Biochemist: The target is an aspartate/glutamate racemase family protein from Eubacteriales, possibly just one domain of it. Its sequence is: MGVKILNLLPVTADVLTSERFDYMCRYLEPDTLVETYQITQGPPTIECEYDEALAAPYVLELCQKAKAEGFQAIFINCFGDPGVKAARELVDLPVFGGFEPATHFALGLADKIGIVTVVPNVVPLIEGNIAKARLEGRVTGVRNVNIPVEELKDHEKMCQALERECLASVREDGSQAIVMGCTGFVEVAERIKAKLLSEGFDVPVLEAAQSALKLCEVYAKLGLRPSRLTYMTPPVR

The starting design, an 82-residue minibinder, is: MSEKEKEFEELKKEAYEFMEEMKEVAKEGDEKKKSLVREKNQKLLRKIKSMEEKYEDDEEMQEKYLELFEELVKAFRPFKES

Folding the sequences together gives this model.
């Protein structure tokens, strides 16, 4: 029997379509199951540190529910990794947000990695995650397209802005691989890679959501669990 | 036939009808329909797994749902590659 992964939406807005879900899951093994849960309270989107903090308690509630319901890994569907480390303390399961999986895949492909996110307010949040991961020497910088998450439904607008910022990341920042710094950047990598190649740059482009789901699948199938020396059970109070 | 055996046979019928739908959609090549089949495949696999879990203390029923799950996975593999 295959593994069961929770796709946890840490926002209340309607951000996931059938087409996006299908695309995120396309490289999973045929026996891998993905089920989506969404927080019913919290922020409509996550575009800053404040939103991330508001989401975290409700994210953690769903993580505990997922443990009880036999899920074998959890994808917290946001590049900011809201509640990821706290969830690892609460559940004995692989837990990933959008930041770590795509970033780690990119480190296997290039020395210098660029990240492109949605709005300026997210940039310091992602820079904090880079520092916590000790990746300042591997990430050239974090750019943004200045497009709010709810406006990403305009796929053409999103892709045009991503092409511009990804090209600047390669030309100006010296990036050798690009990570899509929002899990809402779905079905964009092939177009951006083609655009970069047309400008003379043969550069890998990684989507956060499908990378995270694939890594969840790998960890679950390998029977991997978070270290209790890092993610200790919270003190009893 | 017991109630749990009737329950299984009903789900098996649903799965086999869907496997035929898969074959027809694969022949048509309509990407919108293919996307809906992939979503339906996920829902049906989850339903089969939940039934297997419901009968965690009934080895015979677990084996029936495991076999049905594996049949659906086997049918979906060539569809995913089409």
């Amino acid at each position: 029997m295959g593994v069961k992964i929770l796709n946890l939406l840490p926002v209340t807005a309607d951000v996931l379509t059938s087409e996006r879900f299908d695309y995120m899951c396309r490289y999973l093994e045929p026996d891998t199951l993905v089920e989506t849960y969404q927080i019913t309270q919290g922020p409509p989107t996550i575009e800053c540190e404040y939103d991330e903090a508001l989401a975290a308690p409700y994210v953690l509630e769903l993580c505990q529910k997922a443990k009880a319901e036999g899920f074998q890994a959890i994808f917290i569907n946001c590049f900011g990794d809201p509640g990821v480390k706290a969830a690892r303390e609460l559940v004995d399961l692989p837990v990933f947000g959008g930041f770590e999986p795509a970033t780690h895949f990119a480190l296997g492909l290039a020395d210098k990695i660029g990240i492109v996110t949605v709005v300026p307010n997210v940039v310091p949040l992602i820079e904090g995650n880079i520092a916590k991961a000790r990746l300042e020497g591997r990430v050239t910088g974090v750019r943004n397209v200045n497009i709010p998450v709810e406006e990403l439904k305009d796929h053409e607008k999103m892709c045009q802005a991503l092409e511009r910022e990804c090209l600047a990341s390669v030309r100006e920042d010296g990036s050798q691989a690009i990570v899509m710094g929002c899990t809402g950047f779905v079905e964009v990598a092939e177009r951006i890679k083609a655009k970069l190649l047309s400008e003379g740059f043969d550069v890998p482009v990684l989507e956060a959501a499908q990378s995270a789901l694939k890594l969840c699948e790998v960890y679950a199938k390998l029977g991997l669990r978070p270290s209790r020396l890092t993610y200790m059970t919270p003190p009893v109070r | 036939m017991s109630e749990k055996e009737k329950e299984f046979e009903e789900l098996k019928k649903e799965a086999y009808e869907f496997m035929e739908e898969m074959k027809e959609v694969a022949k048509e090549g309509d990407e919108k329909k293919k996307s809906l089949v992939r979503e339906k495949n996920q829902k049906l696999l989850r339903k089969i797994k939940s039934m297997e879990e419901k009968y965690e203390d009934d080895e015979e029923m677990q084996e029936k749902y495991l076999e049905l799950f594996e049949e659906l996975v086997k049918a979906f593999r060539p569809f995913k590659e089409s």

What does the site look like?

Structural biologist: It spans a target helix running through S18 to R26, the loop from L28 to T32, a strand carrying L33, V34 and E35, and the N-terminus from M1 to K4. The binder faces it with its second and third helices. All structures and binding changes here are computed, and none is confirmed by measurement. Each design is compared with the incumbent, the best so far.

Biochemist: Does R38L, in the binder's second helix, compromise recognition of the target?

Structural biologist: Yes, recognition is predicted to suffer. R38 lies against target D22 and forms a salt bridge with it. Leucine offers that carboxylate no polar partner, which may be the problem, but the mutant cannot be placed reliably on the target.

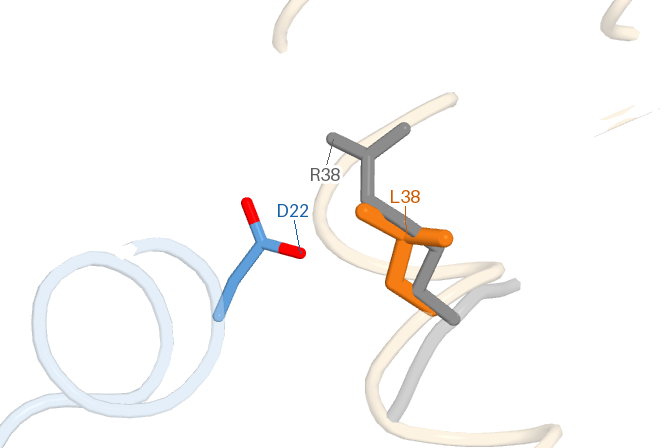
R38L beside target D22, with the old side chain in gray, the new one in orange and the target's residues in blue. These views use one predicted model apiece and draw its polar contacts as dashes; the description keeps to bonds found in a majority of the models.

Biochemist: Could F69H, in the third helix, give the binder a tighter hold?

Structural biologist: No, a much looser hold is expected. F69 rests on target M1, D31 and L33. Histidine is smaller and more polar, probably a poor match for the methionine and leucine, though the prediction settles on no clear binding mode.

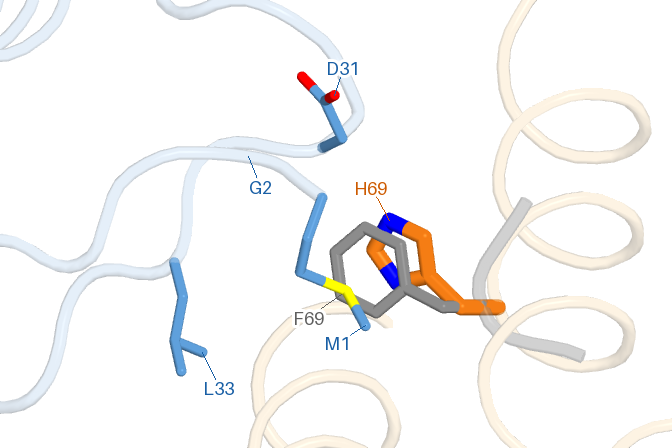
F69H with target M1, G2, D31 and L33.

Biochemist: How would binding shift if the binder took on R38N?

Structural biologist: It would probably not shift much. Asparagine still touches target D22 and replaces the salt bridge with a hydrogen bond, so a positive charge seems dispensable here. The starting design remains the incumbent.

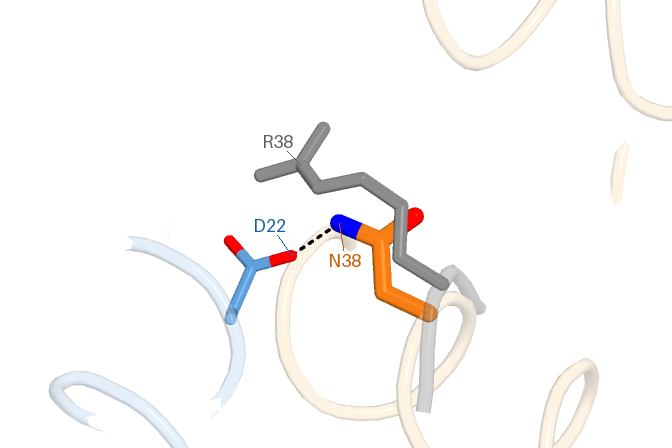
R38N next to target D22.

Biochemist: Do S35K and N41D together compromise recognition?

Structural biologist: Yes, the prediction is for weaker binding. Both sit in the second helix, where S35 only grazes target S18 and D22, and N41 has no lasting contact. With no trustworthy pose for the mutant, I can't say which mutation is responsible.

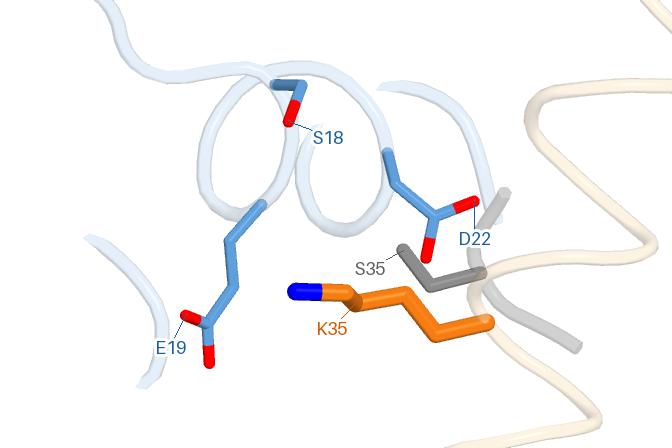
S35K with target S18, E19 and D22.

Biochemist: Could R46L with L66E tighten the hold?

Structural biologist: Yes, the modelled hold is tighter, and this becomes the incumbent. R46 lies on target L33 and E35 and hydrogen-bonds to the V34 backbone. Leucine gives up that bond but stays on L33, a natural nonpolar partner. In the third helix, E66 touches target M1 just as L66 does. Neither mutation can be credited separately.

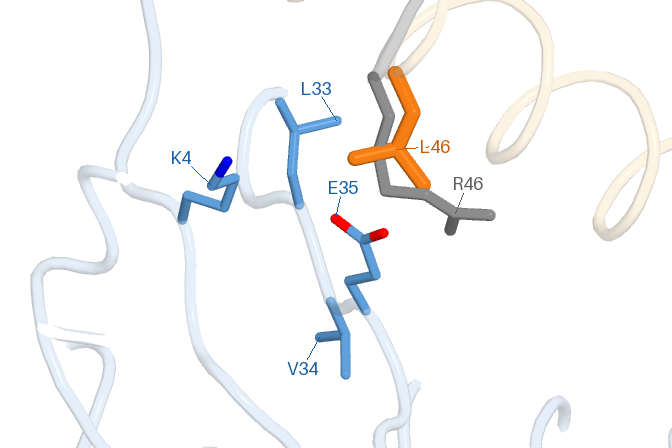
R46L with target K4, L33, V34 and E35.

Biochemist: How would binding shift with R38F and E52A?

Structural biologist: It would probably strengthen, so both are carried forward. F38 loses the salt bridge but spreads across target F21, D22 and C25, while position 52 keeps touching M1. Nearby, binder S35 settles against S18 and E19, and Q42 trades contact with L33 for F21. A flat ring may cover this partly nonpolar helix face in a way leucine cannot, although E52A could share the credit.

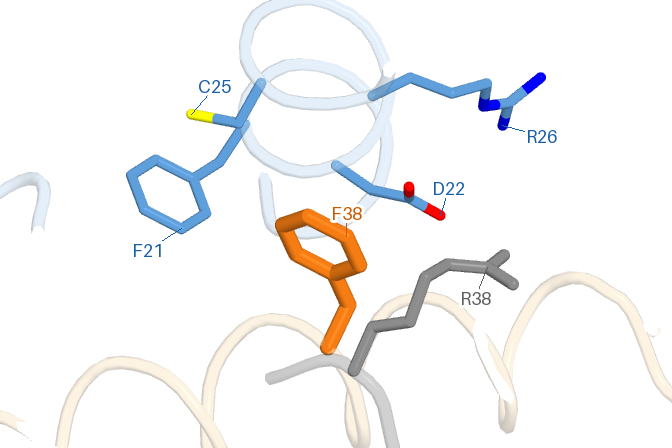
R38F with target F21, D22, C25 and R26.

Biochemist: Does Q42N compromise recognition?

Structural biologist: No, predicted recognition improves, giving a new incumbent. From the second helix, Q42 touches target F21 and hydrogen-bonds to the backbone of T32 and V34. Asparagine keeps F21 and the V34 bond but loses T32. The contacts alone don't explain the gain; perhaps the shorter amide has less freedom to give up on binding.

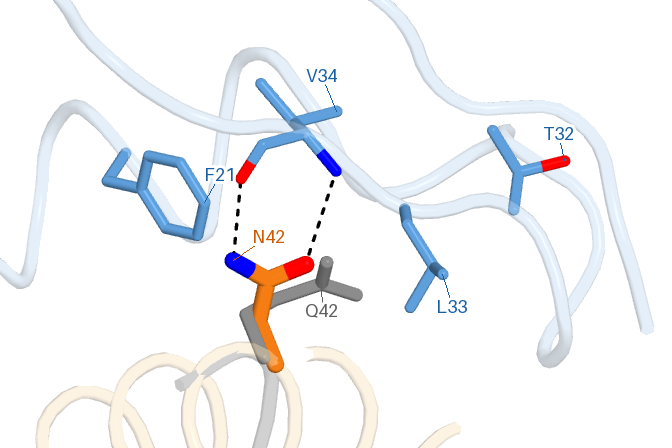
Q42N with target F21, T32, L33 and V34.

Biochemist: Could F18M with K49F give a tighter hold?

Structural biologist: No, the computed hold stays similar, and neither is kept. Binder position 18, in the first helix, stays clear of the target. K49, in the second, lies across target M1, K4 and L33, and phenylalanine retains M1 and L33. Elsewhere, binder R77 gains a salt bridge with E29, and K80 reaches P30 and the C25 backbone, with no net benefit.

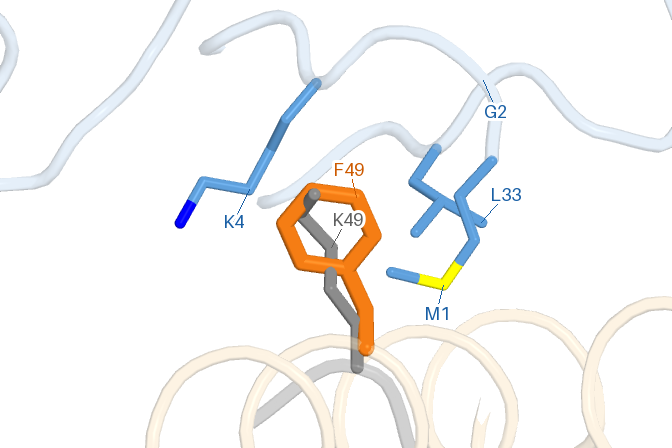
K49F with target M1, G2, K4 and L33.

Biochemist: How would binding shift if K49F came with S50K instead?

Structural biologist: It would likely weaken. F49 touches target M1, K4 and L33, as the lysine does, and neighbouring position 50 goes from no stable contact to a salt bridge with E35. Those contacts don't account for the loss, but they show that adding an ion pair need not improve a design.

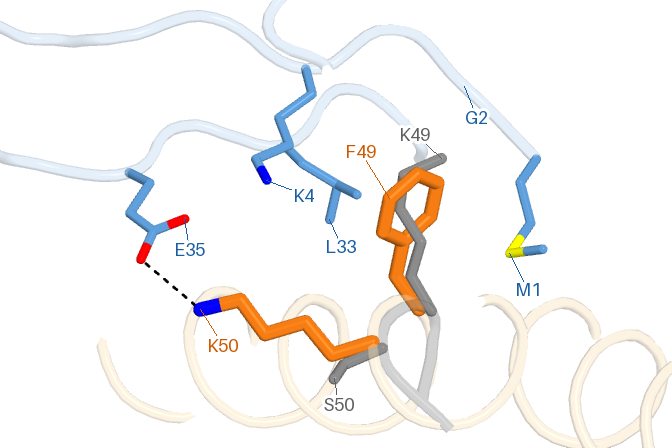
K49F and S50K with target M1, G2, K4, L33 and E35.

Biochemist: Does E31P in the binder compromise recognition?

Structural biologist: No, recognition is predicted to be essentially unaffected, and the incumbent stands. Neither side chain engages the target. The position is near the start of the second helix, where proline is usually easier to accommodate than in the middle.

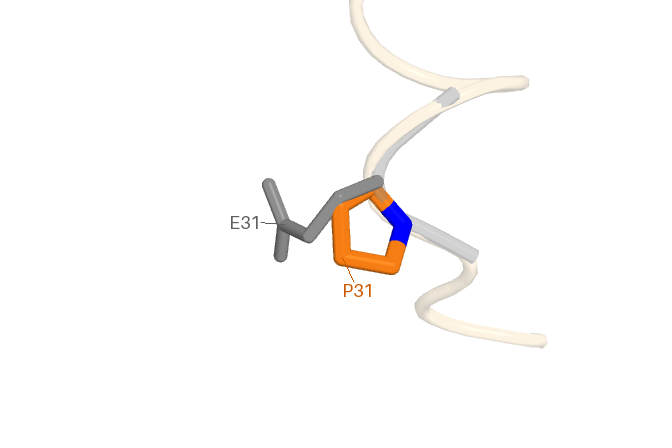
E31P, with no target residue close enough to be drawn.

Biochemist: Could K49F alone tighten the hold?

Structural biologist: No, the predicted hold is much looser. The ring meets the same target residues, M1, K4 and L33, while binder S35 loses touch with S18. That hardly explains so large a drop. Lysine's flexible chain may fit this spot better, and F18M and S50K may offset the cost to different degrees in the paired designs.

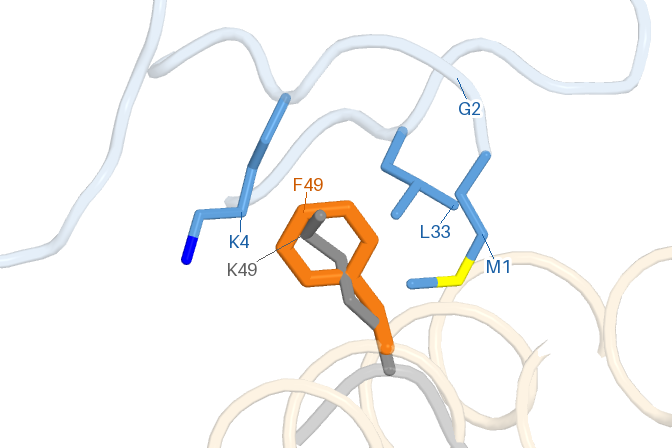
K49F alone with target M1, G2, K4 and L33.

Biochemist: How would binding shift with F69L?

Structural biologist: It would likely weaken a great deal. Leucine keeps no steady contact with target M1, D31 or L33. Binder F38 also loses F21, and L46 loses K4, which it reaches in the incumbent. Since histidine fares badly too, I infer that this position needs both the reach and the nonpolar face of phenylalanine.

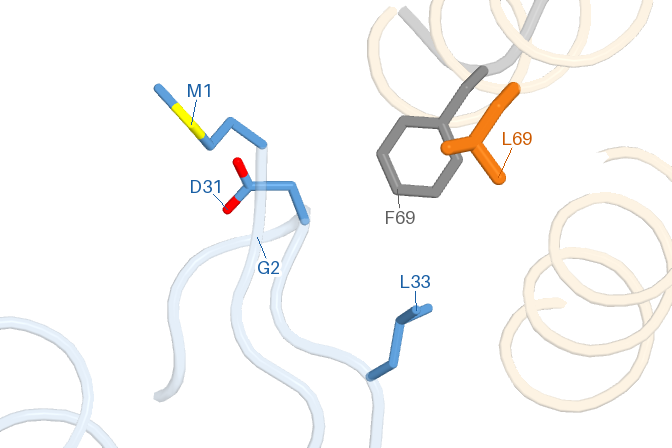
F69L with target M1, G2, D31 and L33.

Biochemist: Do F38W and R77M compromise recognition?

Structural biologist: Yes, severely, according to the prediction. Tryptophan hydrogen-bonds to target D22 and touches R26, but leaves F21 and C25. In the third helix, M77 stays on P30 as arginine does. Binder K49 gains a bond to the G2 backbone, but E39 loses its packing against S18, F76 leaves P30, and K80 loses its bond to the R26 backbone. The larger ring may unseat the binder, though R77M could also contribute.

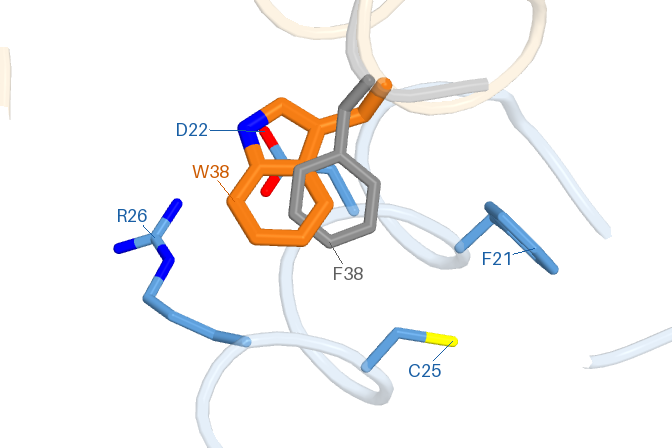
F38W with target F21, D22, C25 and R26.

Biochemist: Could N41A give a tighter hold?

Structural biologist: No, a similar hold is expected, so it is not kept. Neither side chain makes lasting contact with the target. Binder K49 and K80 gain hydrogen bonds to the backbone of G2 and C25, respectively, and R77 pairs with E29, but again such additions bring no clear advantage.

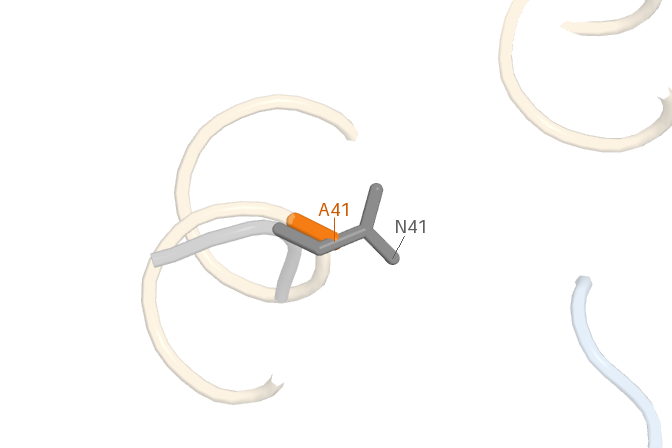
N41A, with no target residue near enough to show.

Biochemist: How would binding shift with L46A and F76L?

Structural biologist: It would likely weaken sharply. In the incumbent, L46 covers target K4, L33 and E35, and F76, in the third helix, rests on P30. Shrinking both presumably removes nonpolar surface from separate parts of the interface, but no dependable pose emerges, and I can't divide the loss between them.

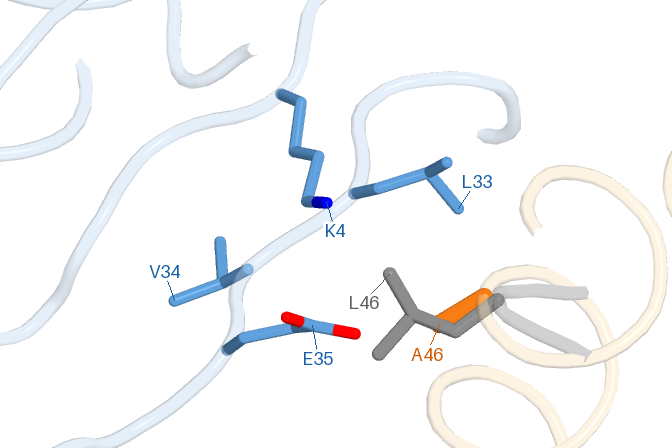
L46A with target K4, L33, V34 and E35.

Biochemist: Does S50K by itself compromise recognition?

Structural biologist: No, modelled recognition is about the same, and the incumbent stays. Like serine, K50 has no stable target contact here, so the E35 salt bridge seen alongside K49F is not dependable. This also suggests that K49F causes that pair's decline.

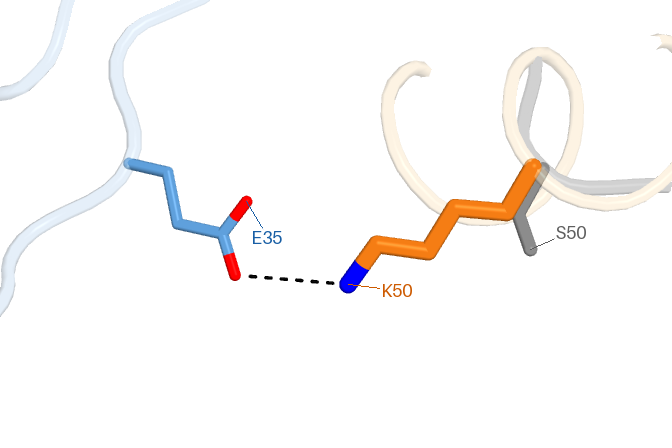
S50K near target E35.

Biochemist: Could L36V tighten the hold?

Structural biologist: Yes, a tighter hold is predicted, and it becomes the incumbent. Leucine and valine at this second-helix position both just brush target S18, so the contacts leave the gain unexplained.

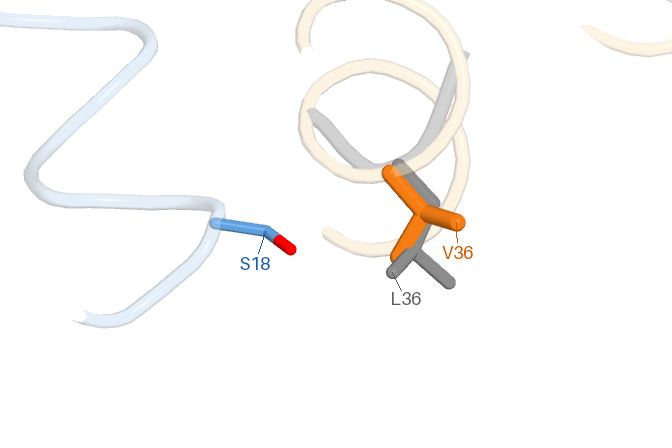
L36V near target S18.

Biochemist: Which design is best overall?

Structural biologist: That one, carrying L36V, R38F, Q42N, R46L, E52A and L66E. It is predicted to bind far better than the start, with a confidently modelled interface. Its sequence is: MSEKEKEFEELKKEAYEFMEEMKEVAKEGDEKKKSVVFEKNNKLLLKIKSMAEKYEDDEEMQEKYEELFEELVKAFRPFKES

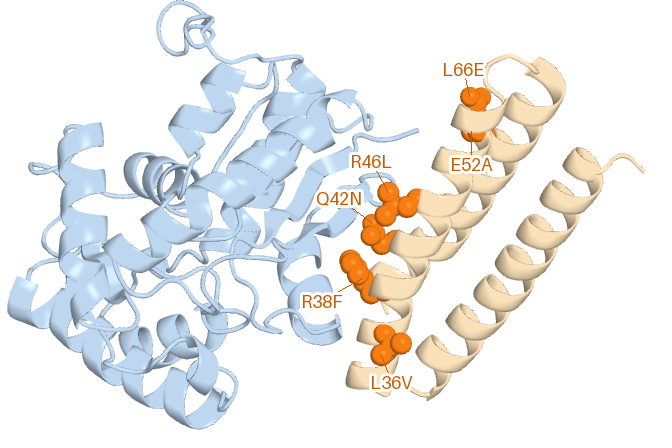
The whole final complex, with the target in pale blue, the binder in pale orange and side chains that differ from the start as orange spheres.

Biochemist: So what does this target want from a binder?

Structural biologist: The predictions favor nonpolar cover around target M1 and L33. That means phenylalanine at binder 69, leucines at 45 and 46, and the long, flexible lysine at 49. On the target helix they favor phenylalanine at 38, across F21, D22 and C25, with asparagine at 42 bonding to the V34 backbone and valine at 36 on the rim.

Polar contacts flank these, with binder S35 bonding to target D22, E39 to S18, and K80 to the backbone of R26 and L28. Binder V73, F76 and R77 cover P30. The evidence for positions 38, 46 and 76 rests partly or wholly on paired mutations, and several supporting positions are never varied.

The predictions argue against histidine or leucine at 69, phenylalanine at 49, leucine and probably tryptophan at 38, shrinking 46 and 76 together, and combining S35K with N41D. At this site they seem to reward a close fit more than extra salt bridges or hydrogen bonds.